# Side-chain swaps in an antibody Fv against a YqzH-like protein

The target is a YqzH-like protein from Bacillaceae, possibly a single domain of it.

Target sequence: MDEKFLLKMLRNSFLQYGRDLNEDPLSKDDYIQLIKKAAIEKDPNTEWYEVIEDVVYAYITNQE

The modelled site comprises target helix residues Q16, Y17, Y49, E50, E53, D54, Y57, A58, I60 and T61, and loop residues G18, R19, D24, N62, Q63 and E64. The binder is an antibody Fv. Its residues are labelled heavy or light and numbered sequentially along each chain.

Starting design: VH: QVQLVQSGAEVKKPGASVKVSCKAFGYTFTKRLTHWVRQAPGQGLEWVGWINNKYGATNYAQKFQGRVTMTRDTSISTAYMELSRLRSDDTAVYYCARPNSYLRNLGIWGQGTMVTVSS VL: DIQMTQSPSSVSASVGDRVTIACRASESIGKYLNWYQQRPGKAPQLLIYAASTLHSGVPSRFSGSGSGTDFTLTINSLQPEDFATYYCQQSFSLKSTFGGGTKLEIK

This is the structural model for those sequences.
Amino acid sequence: MDEKFLLKMLRNSFLQYGRDLNEDPLSKDDYIQLIKKAAIEKDPNTEWYEVIEDVVYAYITNQE
Amino acid sequence: QVQLVQSGAEVKKPGASVKVSCKAFGYTFTKRLTHWVRQAPGQGLEWVGWINNKYGATNYAQKFQGRVTMTRDTSISTAYMELSRLRSDDTAVYYCARPNSYLRNLGIWGQGTMVTVSS
Amino acid sequence: DIQMTQSPSSVSASVGDRVTIACRASESIGKYLNWYQQRPGKAPQLLIYAASTLHSGVPSRFSGSGSGTDFTLTINSLQPEDFATYYCQQSFSLKSTFGGGTKLEIK
């Protein structure tokens, strides 16, 4: 999977929730953790866009 | 204690607008979406939309597009839903609800606000 | 919009019975299906999320199954407090939708 493609998916997902990553970027640590979590959760029976949506939703609703 | 407390019942005439408030307690308001769901008397649940409390972005059911406006005031942890050009079939209990973390489900609900639209 | 069809619209059963409620989505929603219980005059309460996971505090007599388009809620050994209306909800789309509801009446 091309990392640029994953970044596009992340940007699109965050934008749907109102966060424009070009103007309010993720920290480097948060970006790394999101991609790592997505890679761990990805399996042959799920599409990348599904995994990205799950990790983004978790990030947006799980920040304590 | 985590809870959502809504404004009191409203009686409106057709053509008017109503604005319902939903005050959040016990959690960081800007870390959650706020959903709105309505229920006409004797009828089922109907999703109206959500607002991202931090960024203010909204998503509305197509049926309400153009008539509903969702806003929030982060300084008092309060979300609002305004419905305009009311008609009698807008008579319903309006609930706010908060998703649980990362599970895409509505785990916390307000007590509901009855809005009655009658001539 | 994703349509959610619930059946039956109502059911009468006795204490101790097993009750099954169906929910069908107009397109695949994966496992993003939630179940809610609503008692008369009260706000809905979450029962099950992600199709089959019981919410905290929900009795084990409740169970959910399914994925894709066809889902079921099962109540084993029905209790008097289970008299309520039950709703399914898809949370796959950014625009969520509810099923029409199933009213469970105790004989």

All structures and binding changes described here are computed predictions rather than experimental observations. Each round modifies the current lead, the best design so far.

## 1. Heavy R104G

Heavy R104G is predicted to reduce target engagement relative to the starting design. The swap removes a long, positive side chain from CDR-H3 and allows more backbone flexibility. Neither design can be placed reliably on the target, so contacts cannot explain the decline.

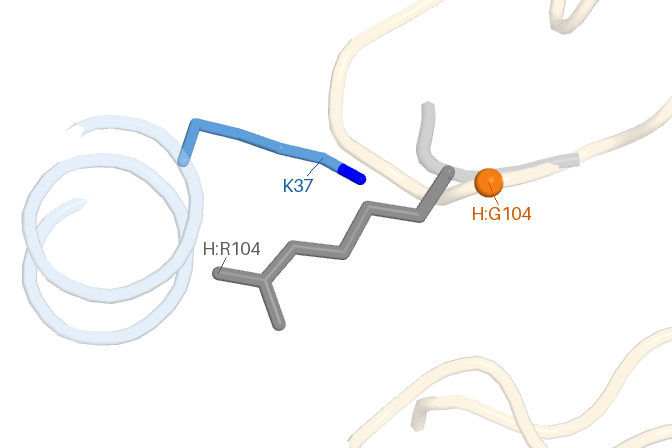
Heavy R104G with target K37, the old binder overlaid on the new pose, showing the old side chain in gray, the new in orange and target residues in blue. Each close-up shows one of several predicted models, with close polar atoms joined by dashes; a bond that most other predictions lack is treated as absent in the text.

## 2. Heavy A57T

Adding heavy A57T should make binding weaker. Threonine brings a branched, hydroxyl-bearing side chain to CDR-H2, but the binding geometry remains uncertain and the cause unresolved. The starting design stays the current lead.

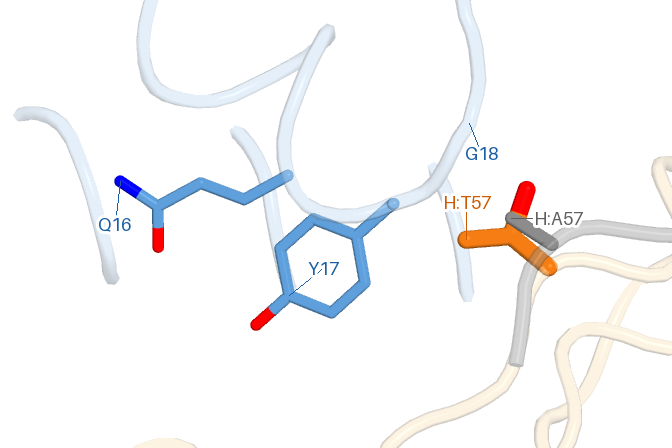
Heavy A57T with target Q16, Y17 and G18.

## 3. Heavy Y55F and heavy N105L

Heavy Y55F and heavy N105L together are expected to weaken the complex. Both remove polar groups, a hydroxyl in CDR-H2 and an amide in CDR-H3. Without a dependable model of either complex, no lost interaction can be identified. Neither swap is kept.

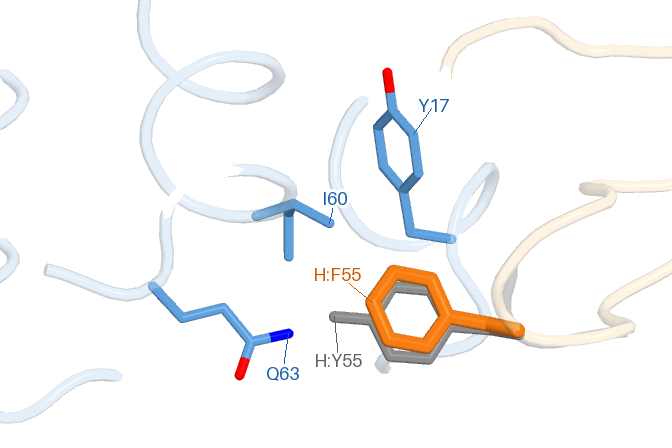
Heavy Y55F with target Y17, I60 and Q63, the old binder overlaid on the new pose.

## 4. Light Y32K

Light Y32K improves predicted engagement. The previously uncertain complex now has a defined arrangement, in which light K32 in CDR-L1 forms a salt bridge with target D54. A positive charge plausibly suits this acidic stretch of helix, which also carries E50 and E53. The variant becomes the current lead.

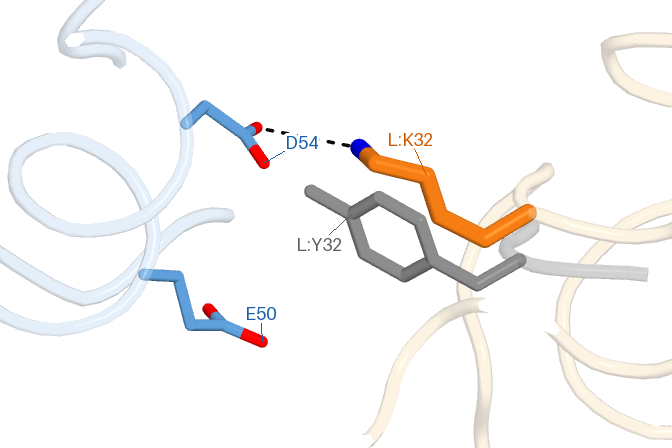
Light Y32K with target E50 and D54.

## 5. Heavy K31Q and light G30S

Adding heavy K31Q and light G30S should tighten binding. In CDR-H1, heavy K31 lies against target Q63 and hydrogen-bonds to its backbone, whereas glutamine rests against and hydrogen-bonds to target E64. Light position 30, in CDR-L1, makes no persistent contact in either form. The contacts point to the heavy swap, but its effect is not isolated. Both carry forward.

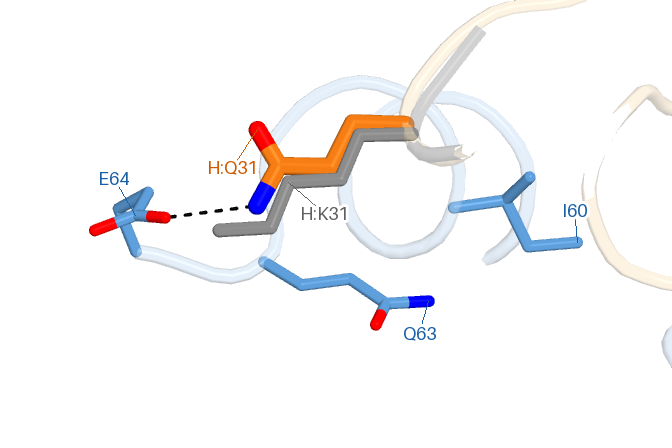
Heavy K31Q with target I60, Q63 and E64.

## 6. Heavy W50S

Heavy W50S is expected to weaken the complex greatly. In CDR-H2, heavy W50 sits against target Y17, and with serine the binder no longer has a reliable placement. The small hydroxyl side chain probably cannot replace the broad aromatic surface. Tryptophan stays.

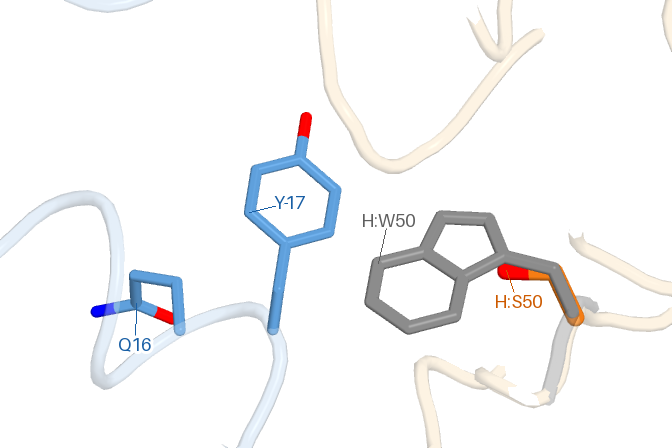
Heavy W50S with target Q16 and Y17, the variant overlaid on the earlier design's pose.

## 7. Heavy Y102F and heavy L103I

With heavy Y102F and heavy L103I, both in CDR-H3, predicted engagement is comparable to that of the current lead. Phenylalanine loses tyrosine's hydrogen bond to target N62 but keeps the packing against A58 and N62 and the backbone hydrogen bond to T61. Isoleucine only grazes target Y57, to which the leucine backbone hydrogen-bonds. The lost bonds appear dispensable, unless the swaps offset each other. The current lead is unchanged.

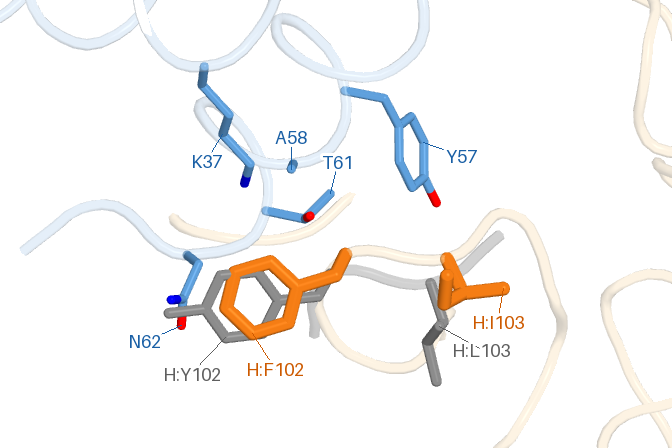
Heavy Y102F and heavy L103I with target K37, Y57, A58, T61 and N62.

## 8. Light L94W

Introducing light L94W should make binding much weaker. Light L94 in CDR-L3 nestles against target Q16 and Y17, while the tryptophan variant cannot be positioned with confidence. The larger ring may not fit the space that leucine fills. The swap is dropped.

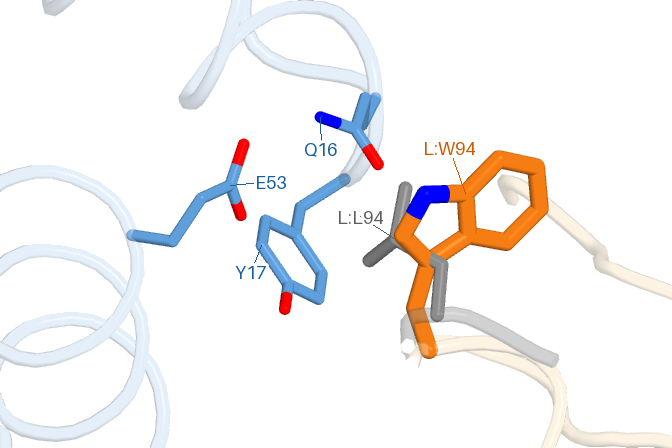
Light L94W with target Q16, Y17 and E53.

## 9. Heavy Q31N and heavy R104Y

Heavy Q31N with heavy R104Y is expected to weaken the complex severely. In the current lead, heavy Q31 hydrogen-bonds to target E64, and heavy R104 forms a salt bridge with target D54, bonds to the E53 backbone and lies against Y57. The variant has no trustworthy arrangement. Asparagine's shorter reach and tyrosine's lack of charge could each contribute, and neither is kept.

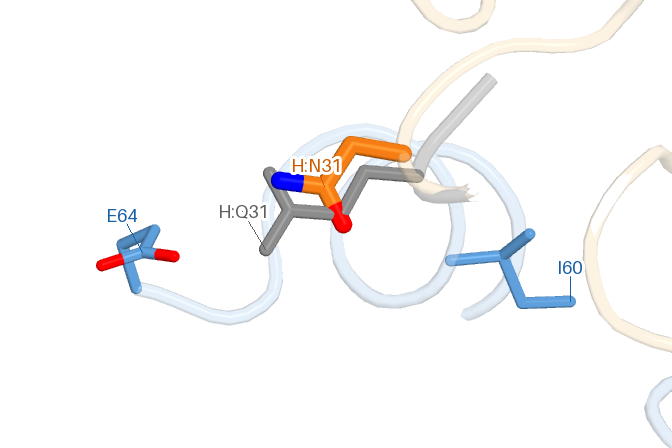
Heavy Q31N with target I60 and E64, the variant overlaid on the earlier design's pose.

## 10. Heavy L103N and light F92D

Heavy L103N and light F92D sharply reduce predicted engagement. Heavy position 103 retains its backbone hydrogen bond to target Y57. In CDR-L3, light F92 leans on target E50, whereas aspartate finds no lasting partner. Lost packing and repulsion from the acidic helix are plausible causes, although the heavy swap may contribute. Both are discarded.

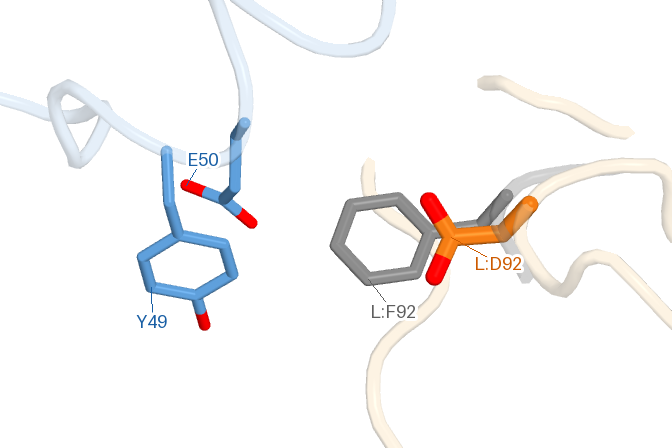
Light F92D with target Y49 and E50.

## 11. Heavy R32S

Adding heavy R32S should make binding much tighter. In CDR-H1, arginine hydrogen-bonds to the backbone of target T61, while serine makes a backbone-to-backbone bond with target I60. Heavy Y27 now packs against target Q63, and the backbones of heavy T28 and Q31 hydrogen-bond to that residue, although heavy L103 loses its bond to target Y57. Removing the bulky arginine apparently lets the loop settle against the target's C-terminal end. This variant becomes the current lead.

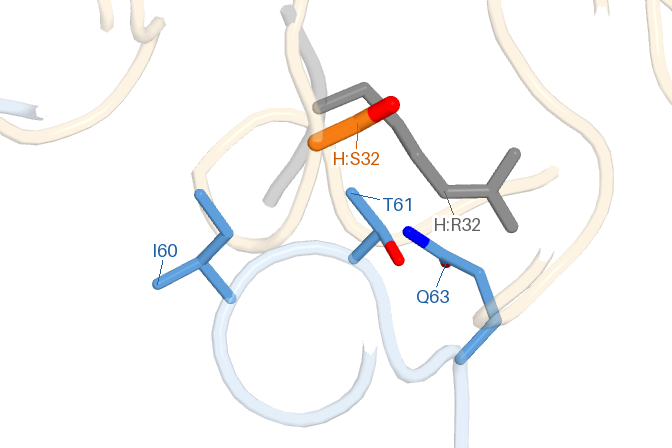
Heavy R32S with target I60, T61 and Q63.

## 12. Heavy Y27L and heavy S32D

Heavy Y27L and heavy S32D are expected to weaken the complex. Leucine only brushes target Q63, where tyrosine packs, while aspartate keeps the backbone bond to target I60. Heavy L33 gains contact with target T61, but heavy S101 loses its packing and hydrogen bond with target Q63, and heavy Y102 loses its backbone-to-backbone bond with target T61. Either CDR-H1 swap may therefore disturb CDR-H3. Neither carries forward.

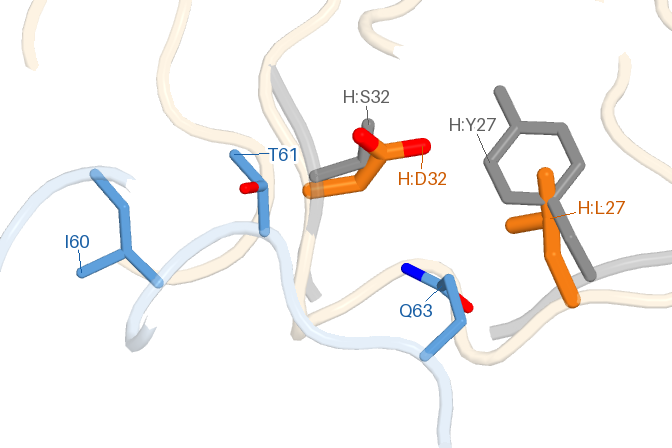
Heavy S32D and heavy Y27L with target I60, T61 and Q63.

## 13. Heavy R98Q

Heavy R98Q lowers predicted engagement. This CDR-H3 arginine has only marginal contact with target Q63, and glutamine has no consistent contact. Elsewhere, heavy T28 and S101 lose hydrogen bonds to target Q63, and heavy P99 loses its packing against target T61. Arginine probably helps indirectly by positioning both loops, and it is retained.

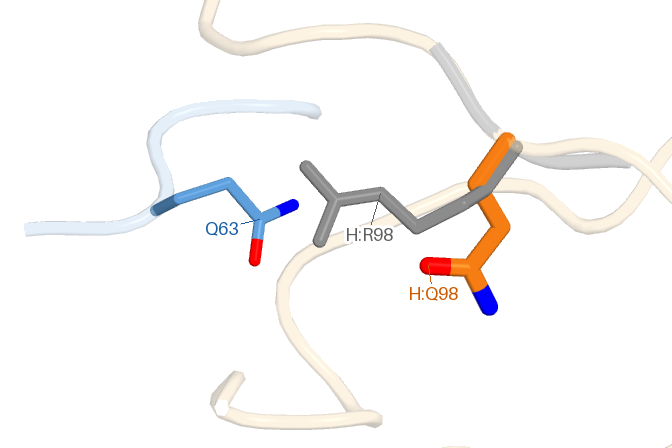
Heavy R98Q with target Q63.

## 14. Heavy R104K

Introducing heavy R104K should loosen binding. Lysine stays against target Y57 but trades arginine's D54 salt bridge and E53 backbone bond for a salt bridge and packing with E53 and a hydrogen bond to Y17. Heavy Y102 also loses its contact with target A58 and its backbone bonds to T61. Charge alone seems insufficient, perhaps because arginine's flat guanidinium group holds CDR-H3 in register. The current lead stands.

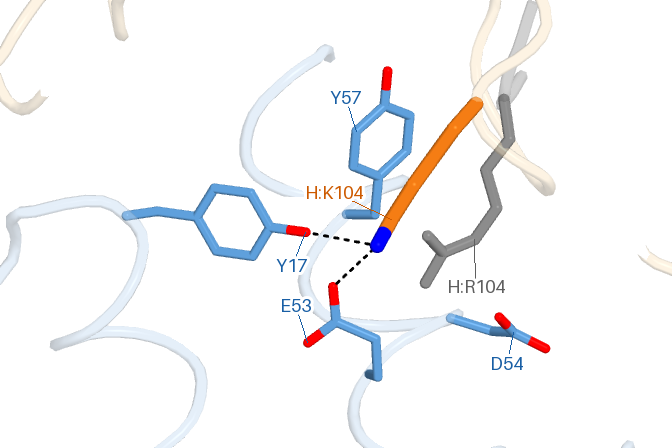
Heavy R104K with target Y17, E53, D54 and Y57.

## 15. Heavy Q31H and heavy Y102G

Heavy Q31H and heavy Y102G are expected to strengthen the complex. Histidine keeps the backbone hydrogen bond to target Q63 but lacks glutamine's bond to the N62 backbone. Glycine gives up packing against target A58 and preserves the backbone bonds to T61. Both positions appear to work through their main chain, but these contacts do not explain the gain, and neither swap is tested alone. Both are kept.

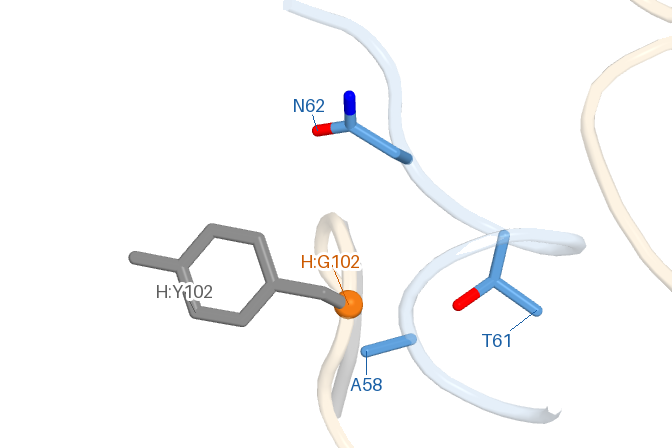
Heavy Y102G with target A58, T61 and N62.

## The final design

The round 15 variant is the best overall, with a confidently modelled interface and far better predicted binding than the start. It carries heavy K31H (by way of glutamine), heavy R32S, heavy Y102G, light G30S and light Y32K.

Final design: VH: QVQLVQSGAEVKKPGASVKVSCKAFGYTFTHSLTHWVRQAPGQGLEWVGWINNKYGATNYAQKFQGRVTMTRDTSISTAYMELSRLRSDDTAVYYCARPNSGLRNLGIWGQGTMVTVSS VL: DIQMTQSPSSVSASVGDRVTIACRASESISKKLNWYQQRPGKAPQLLIYAASTLHSGVPSRFSGSGSGTDFTLTINSLQPEDFATYYCQQSFSLKSTFGGGTKLEIK

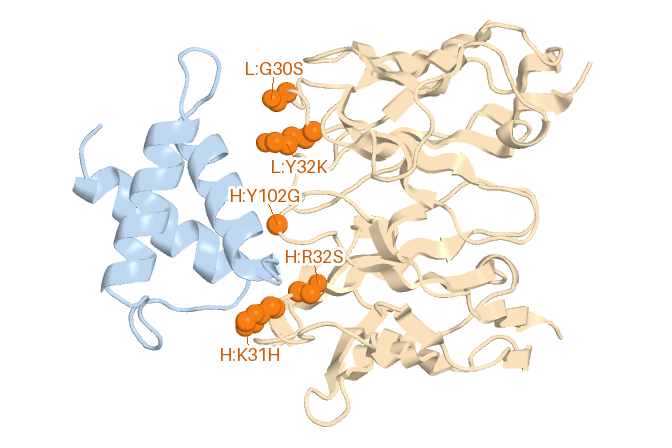
The whole final complex, with the target in pale blue, the binder in pale orange and side chains that differ from the start as orange spheres.

## What the predictions favor

At the target's acidic helix, the predictions favor positive side chains facing D54, namely light K32 and heavy R104, with aromatic light F92 against target E50.

Around target Y17, they favor well-fitted hydrophobic packing from heavy W50, heavy L33 and light L94. Polar groups border this patch: heavy N52 hydrogen-bonds to the target Y17 backbone, and heavy Y55 to target R19 and D24.

Along target T61 to Q63, they favor close backbone hydrogen bonding from heavy T28, H31 and G102, supported by contacts from heavy Y27, P99 and S101. A small, neutral residue at heavy 32 and arginine at heavy 98 appear to sustain this arrangement.

The predictions argue against shrinking heavy W50, enlarging light L94 to tryptophan, placing arginine at heavy 32, or replacing heavy R98 or R104, the latter even with lysine. On the less certain evidence of paired swaps, they also disfavor aspartate at light 92 and heavy 32.